# Design review: a nanobody against Lmo0381

The starting design was a 112-residue nanobody (VHH), modelled against a loop-rich surface of the Lmo0381 protein from Bacillota.

Target sequence, possibly one domain of the protein: MINELQKKIDEINYWDLLVLDIQSKYFGDEVYIYIEKDEEICWKLSFTSCYKVSYETDAKWRGDFKVRNTGPKSGYYAQDISLNRYAENEDFIECSFDASIMTMNIICKEIIVEEVSVIENSFFWKNY

Starting nanobody: EVQLVESGGGLVQAGGSLRLSCVASGIDISRRLMAWYRQPPGNERDWVATIVSRYTYYADSVKGRFTVSRDNAKNTLYLQMNSLEPEDTATYYCWDYKADIWGQGTLVTVSS

This is the structural model for those sequences.
Amino acid sequence: MINELQKKIDEINYWDLLVLDIQSKYFGDEVYIYIEKDEEICWKLSFTSCYKVSYETDAKWRGDFKVRNTGPKSGYYAQDISLNRYAENEDFIECSFDASIMTMNIICKEIIVEEVSVIENSFFWKNY
Amino acid sequence: EVQLVESGGGLVQAGGSLRLSCVASGIDISRRLMAWYRQPPGNERDWVATIVSRYTYYADSVKGRFTVSRDNAKNTLYLQMNSLEPEDTATYYCWDYKADIWGQGTLVTVSS
Repeated sequence: MINELQKKIDEINYWDLLVLDIQSKYFGDEVYIYIEKDEEICWKLSFTSCYKVSYETDAKWRGDFKVRNTGPKSGYYAQDISLNRYAENEDFIECSFDASIMTMNIICKEIIVEEVSVIENSFFWKNY
Repeated sequence: EVQLVESGGGLVQAGGSLRLSCVASGIDISRRLMAWYRQPPGNERDWVATIVSRYTYYADSVKGRFTVSRDNAKNTLYLQMNSLEPEDTATYYCWDYKADIWGQGTLVTVSS
């Protein structure tokens, strides 16, 4: 199951693709990561039933611009997405996500990968 | 294994132009997150420019004057520096994010 899920994620060919947005919902119970495919379609990675979510931000290569003002080109690029069984409880999946400036560790019960419309989703850089 | 080698530095007068090269081996740079940094004499390294995929980012001090680009056929990263000022004097380094490696640097001196 984890090996098949990892293969599905790797088949995205996500390396060095633009991360359009990362959203934490319901006090972190759900996390969504959106990775650009083209101008109209992106990949949505949904992490549900999150047991632990942590992240670190290190913007050492980015200048003085504000992320809220960048539009979609926010400076975050997918560098690694690795899945393992959570060592303390095999019912959980541990995901390590390297988005260049931001790295995340997400421990959750379910990960869903799907294509979604860029236009139909609310990203922080869109008007509204 | 993975190596980055900068070249193209030298002495140039203010207002002049210079193009730096960073030749990579052991990796294919075509989409990778890579950056130029510079270290002025007696100072810390400062970020200059980043390229990743088709996107580029610049420090405010060089925006409009410097352009980062790459030639995938030559596996080479470039920094085109125009309208050089004495404050641009530094050793310039290229850097690869994923491998976390630096080149040895190339010295740029801009005279008044």

The structures and outcomes described here were computed rather than measured, so they are plausible but untested. Numbering is sequential along each chain, not by an antibody scheme.

In the binder's CDR1, R31 hydrogen-bonded to the backbone of target W15. Binder L33, W47 and T50 gathered around target W61. In CDR2, V52, Y55 and Y57 lay against target Y77, while R54 formed a salt bridge with target E36. In CDR3, Y97 hydrogen-bonded to target D98 and the S100 backbone, and K98 to the backbone of target Q79.

## Round 1: V52M+R54H+Y57L

V52M+R54H+Y57L underperformed the starting design in silico. The variant could not be placed reliably on the target. Histidine would probably weaken the salt bridge to target E36, and leucine lacks the ring that had rested against target F65, G75 and Y77, but no single replacement could be blamed.

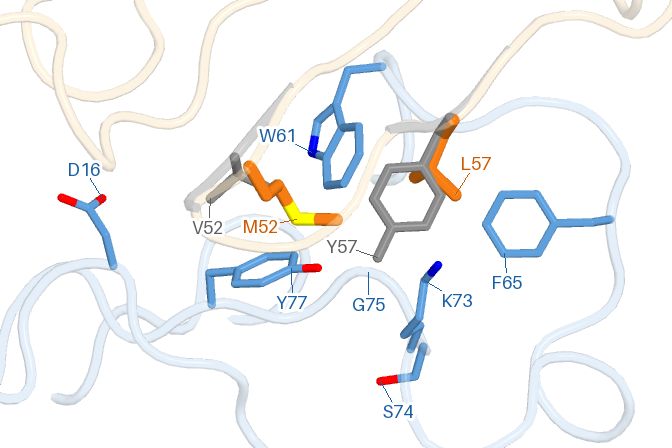
Y57L and V52M, overlaid on the earlier pose near target F65, G75 and Y77, with old side chains gray, new ones orange and target residues blue. The close-ups each come from a single predicted structure, whose polar contacts are dashed; the text counts only contacts that most of the models share.

## Round 2: R31Y+W95Q+Y97G

Predicted binding was weaker with R31Y+W95Q+Y97G, so the starting design remained the current lead. No dependable pose emerged. Glycine removed the side chain that had reached target Q79, D98 and S100, a plausible cost. Losing binder R31 beside target D16 may also have mattered, as may losing binder W95, although it had no steady target contact.

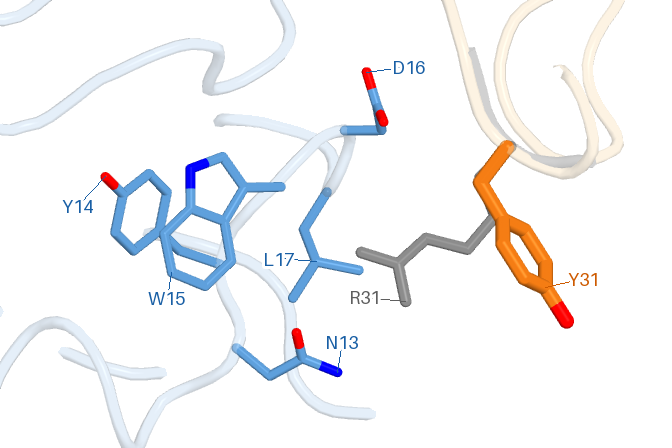
R31Y, overlaid on the earlier pose beside target N13, W15 and D16.

## Round 3: V52A+Y55D

V52A+Y55D outperformed the starting design in silico and became the current lead. Binder Y55 had rested against target L18, K73 and Y77. Aspartate gave up L18 but formed a salt bridge with K73 and a hydrogen bond to Y77. The smaller binder A52 still touched target Y77, and neighbouring S53 gained contacts with target D16 and Y77, while binder R31 lost its packing against D16. The new charge pair was a plausible source of the gain, though neither replacement was tested alone.

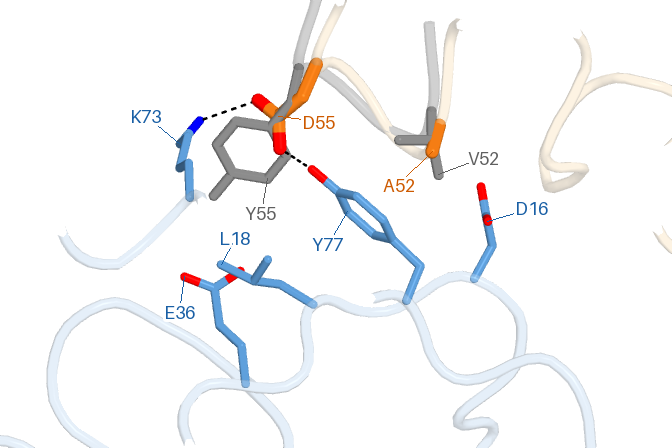
Y55D and V52A among target D16, L18, K73 and Y77.

## Round 4: Y57W+Y97G

Y57W+Y97G was predicted to be strongly deleterious relative to the current lead. Both tyrosines had combined packing with hydrogen bonds, Y57 at target G75 and Y77, and Y97 at target D98 and S100. The variant had no trustworthy pose, and the effects of enlarging one side chain and deleting the other could not be separated.

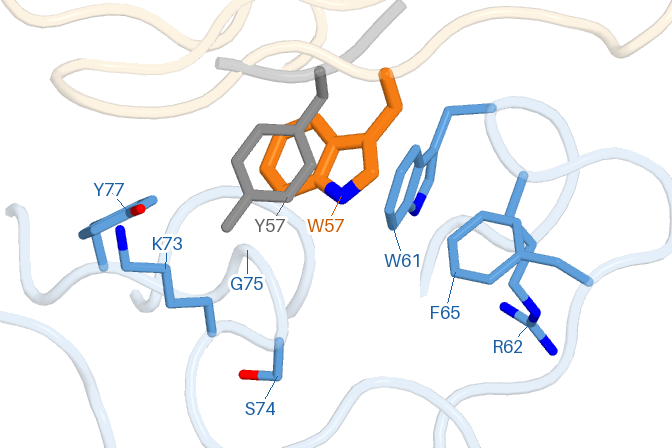
Y57W with target R62, F65, G75 and Y77.

## Round 5: Y57W

On its own, Y57W underperformed the current lead in silico by a wide margin. Tyrosine had fitted against target F65 and hydrogen-bonded to target Y77 and the G75 backbone, whereas the variant found no convincing placement. With these neighbouring binder residues, the site apparently did not accommodate a larger ring lacking the hydroxyl.

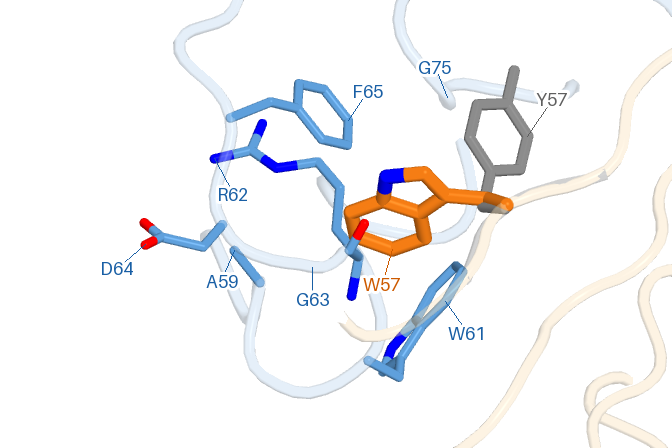
Y57W, superimposed on the earlier pose near target W61, R62, F65 and G75.

## Round 6: L33I+D55G+Y97F

With L33I+D55G+Y97F, predicted binding was far weaker. The pose was too uncertain to read new contacts. Glycine removed the carboxylate paired with target K73, phenylalanine removed the hydroxyl available to target D98, and isoleucine changed the shape presented to target W61 and Q79. Any of these could have contributed.

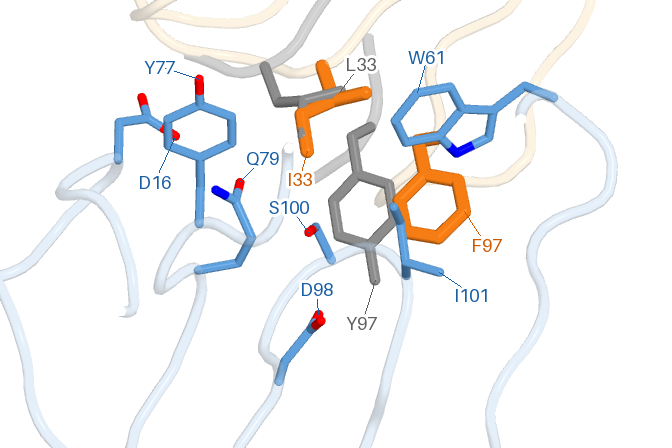
Y97F and L33I with target W61, Q79, D98 and S100.

## Round 7: R31Y+T50F+A52F

R31Y+T50F+A52F greatly underperformed the current lead in silico. Binder T50 and A52 had been small residues against target W61 and Y77, so phenylalanines may have crowded the interface. The hydrogen bonds from binder R31 to target N13 and W15 were also at risk. There was no reliable pose to support either explanation.

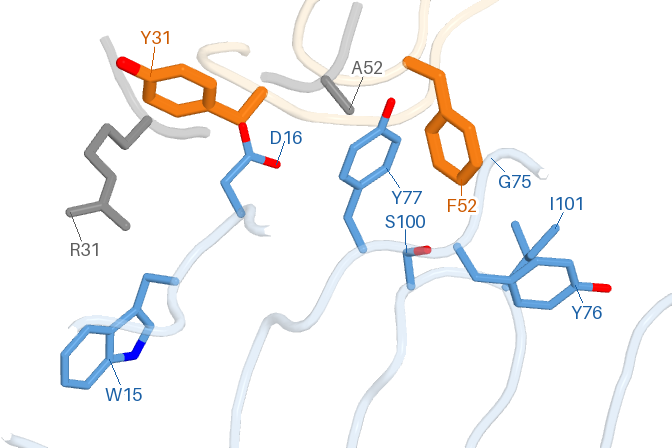
A52F and R31Y near target W15, D16 and Y77.

## Round 8: K98R

K98R was predicted to be beneficial and was carried into the current lead. Lysine had only grazed target W15, whereas arginine lay against it and formed a salt bridge with target D16. The flat guanidinium group probably suited this spot because it can meet an aromatic ring and a carboxylate together. Contacts also shifted elsewhere: binder R54 regained its salt bridge to target E36, for example, and binder S53 lost its hydrogen bond to target D16.

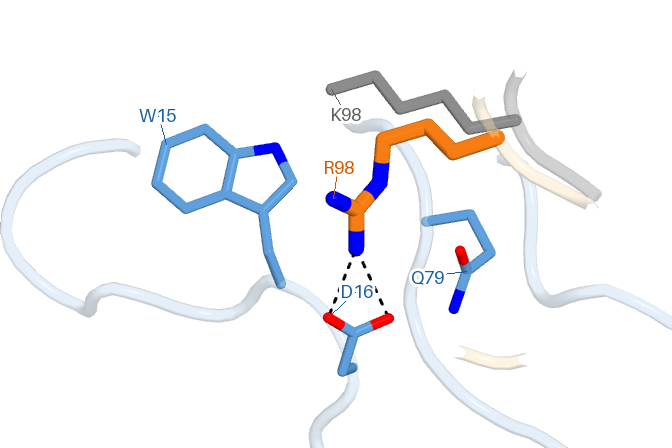
K98R beside target W15, D16 and Q79.

## Round 9: T50D+A52V+Y57W

Predicted binding was stronger with T50D+A52V+Y57W, which became the current lead. Binder position 50 exchanged its contacts with target W61 for a salt bridge with target R62. The restored V52 touched target D16 as well as Y77. Binder W57 kept the tyrosine's contacts with target F65, G75 and Y77 and extended to R62, T70 and K73. Binder W95 also came against target W61, while W47 lost its hydrogen bond to that residue's backbone.

Y57W alone had been strongly deleterious in the round 5 prediction, so its effect evidently depended on context. D50 may have held target R62 where the indole could lie against it, but V52 and the earlier K98R also distinguished the two designs.

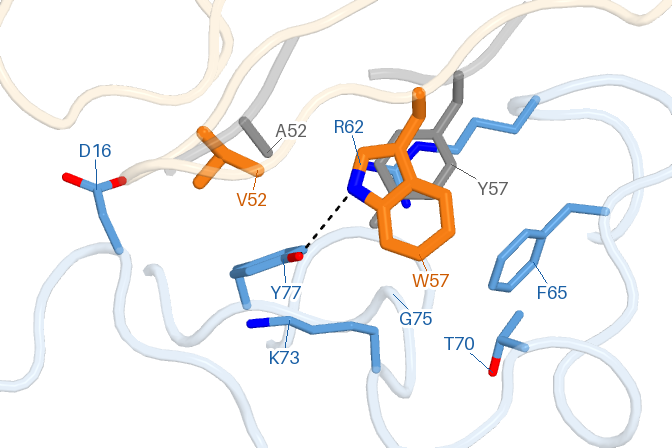
Y57W and A52V with target D16, R62, F65, T70, K73 and Y77.

## Round 10: R32P+L33F

R32P+L33F was predicted to be highly deleterious. Binder R32 had barely reached target D16, while L33 had sat against target W61 and Q79. The variant lacked a credible pose. Proline may have distorted CDR1, or phenylalanine may have been too bulky for the leucine's place.

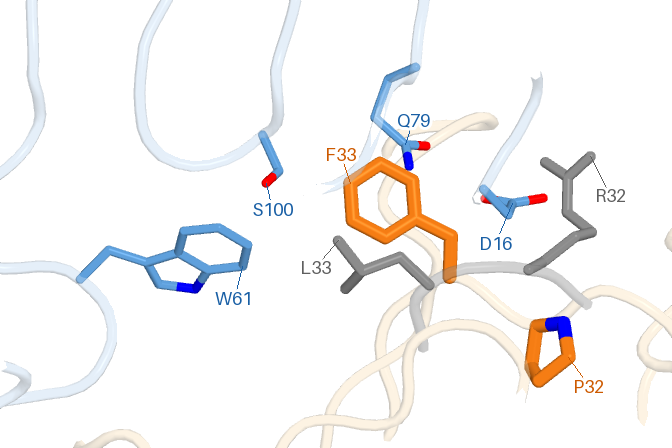
L33F and R32P, overlaid on the earlier pose near target D16, W61 and Q79.

## Round 11: D50S

The single replacement D50S made predicted binding much weaker. Serine lost the salt bridge to target R62 and only brushed target W61. Binder W57 also lost its contact with target T70 and its hydrogen bond to target Y77. This suggested that the aspartate both supplied a charge pair and helped seat the tryptophan.

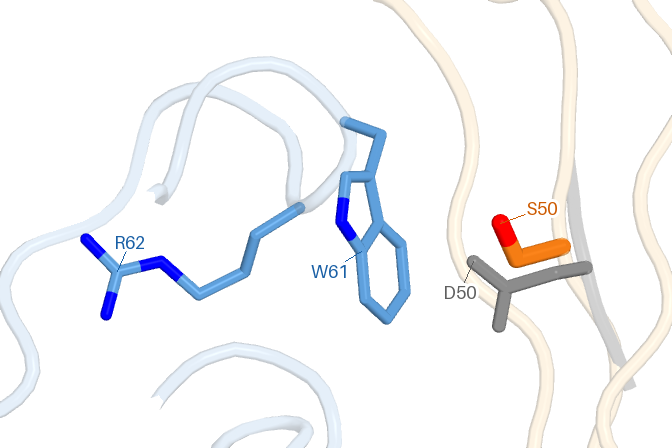
D50S beside target W61 and R62.

## Round 12: R32Y

In silico, R32Y underperformed the current lead by a large margin. Both arginine and tyrosine made only marginal contact with target D16. Elsewhere, binder R98 lost its packing against target Q79, and binder W57 gained a contact with target S74. These small shifts did not explain the size of the drop.

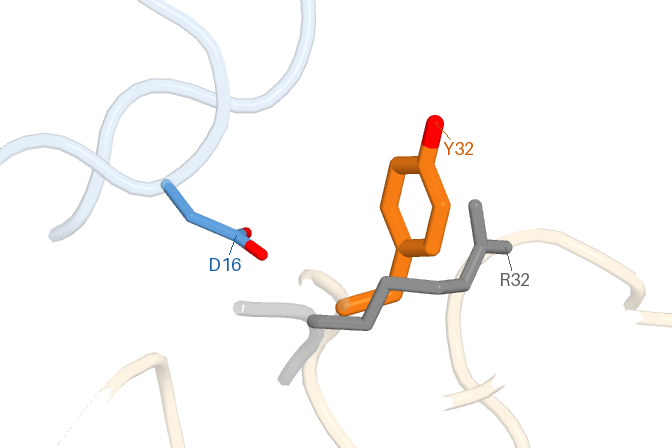
R32Y beside target D16.

## Round 13: L33E+D50Q+W57D

L33E+D50Q+W57D was predicted to be severely deleterious. No well-defined complex was obtained. The replacements put a charge where leucine had met target W61, neutralized the partner of target R62, and removed the broad ring lying against target F65 and Y77. Each was a plausible liability, but none was isolated.

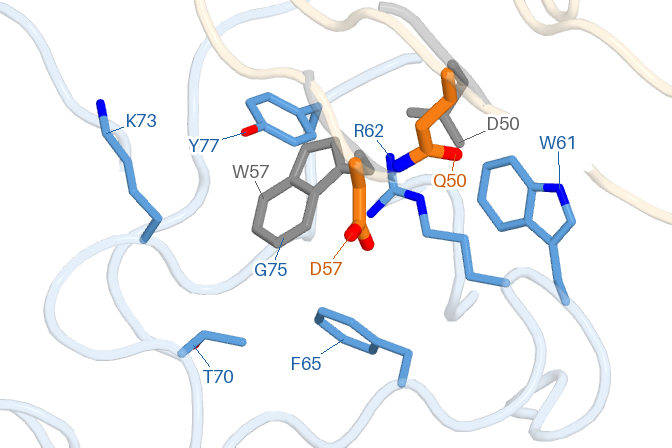
W57D and D50Q, superimposed on the earlier pose near target R62, F65 and Y77.

## Round 14: W57Q+Y97F

Predicted binding was again far weaker with W57Q+Y97F. The variant's placement was uncertain. Glutamine was unlikely to cover the surface that tryptophan had spanned, and phenylalanine could not offer a side-chain hydrogen bond to target D98. As in round 6, the cost of losing that hydroxyl alone remained unknown.

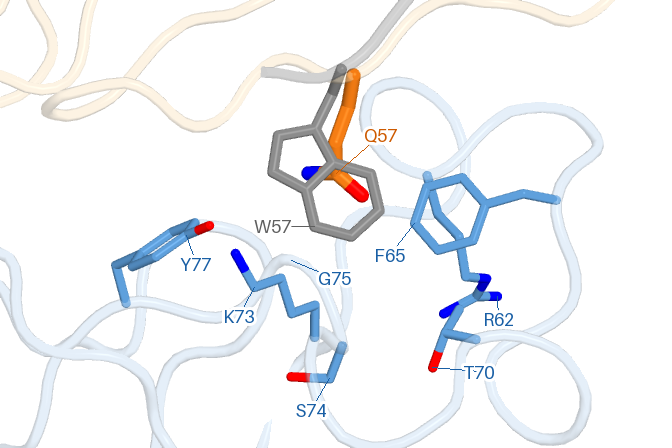
W57Q among target R62, F65, K73 and Y77.

## Round 15: D55I+Y97N+R98M

D55I+Y97N+R98M heavily underperformed the current lead in silico. Binder D55 and R98 had formed salt bridges with target K73 and D16, and Y97 had rested against target W61 and Q79. Removing both charges and the ring probably weakened several parts of the interface, though no reliable pose showed how.

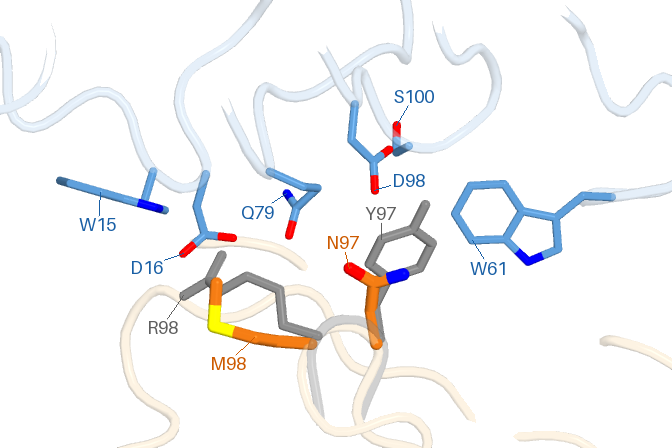
R98M and Y97N, overlaid on the earlier pose near target W15, D16, Q79 and D98.

## Round 16: R98L

R98L was predicted to be strongly deleterious. In the current lead, arginine had lain against target W15, paired with target D16 and hydrogen-bonded to target Q79. The leucine variant could not be placed with confidence. Since arginine had also outperformed lysine in silico, neither hydrophobic bulk nor positive charge alone seemed to match the guanidinium group.

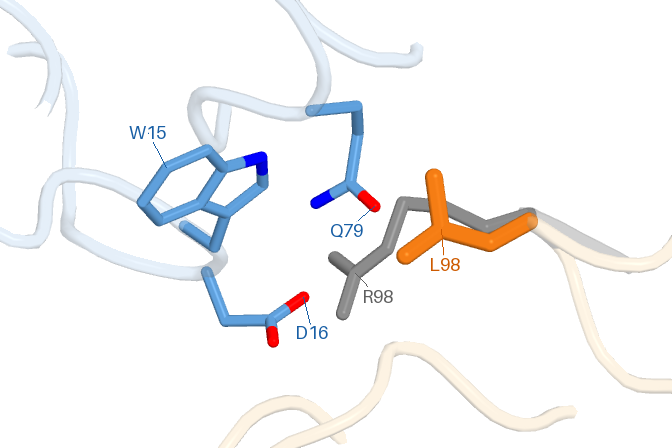
R98L, superimposed on the earlier pose beside target W15, D16 and Q79.

## The final design

The best design came from round 9 and differed from the start by T50D+Y55D+Y57W+K98R, with position 52 back at valine. It far outperformed the starting design in silico, and its interface was predicted with moderate confidence.

Final nanobody: EVQLVESGGGLVQAGGSLRLSCVASGIDISRRLMAWYRQPPGNERDWVADIVSRDTWYADSVKGRFTVSRDNAKNTLYLQMNSLEPEDTATYYCWDYRADIWGQGTLVTVSS

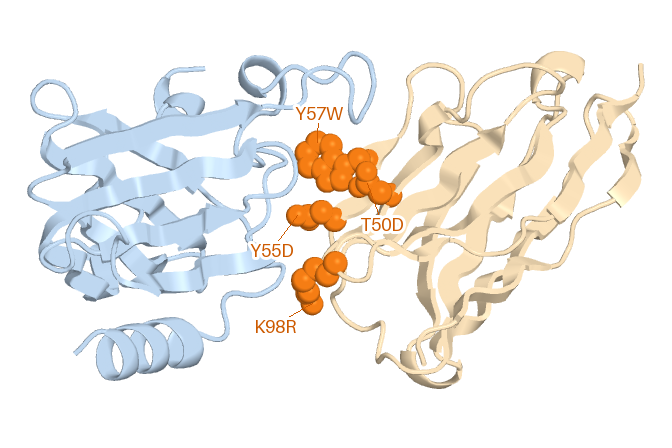
The final complex, with the target pale blue, the binder pale orange and the side chains that differ from the start as orange spheres.

## What this target wants from a binder

The predictions favored aromatic packing flanked by complementary charges. Single replacements gave the clearest support to an aspartate at binder position 50, facing target R62, and an arginine at binder position 98, against target W15 and D16. Combined replacements pointed to an aspartate at 55 for target K73, a tyrosine at 97 for target D98 and S100, and a leucine at 33 against target W61. Binder position 57 appeared to need an aromatic ring against target F65 and Y77, with tryptophan favored only alongside binder D50, V52 and R98.

The predictions argued against neutralizing those salt bridges, removing the rings at binder positions 57 and 97, or putting tyrosine at 32 despite that position's marginal contact. Bulky residues at 33, 50 and 52 were also disfavored, although they were only tested together with other replacements.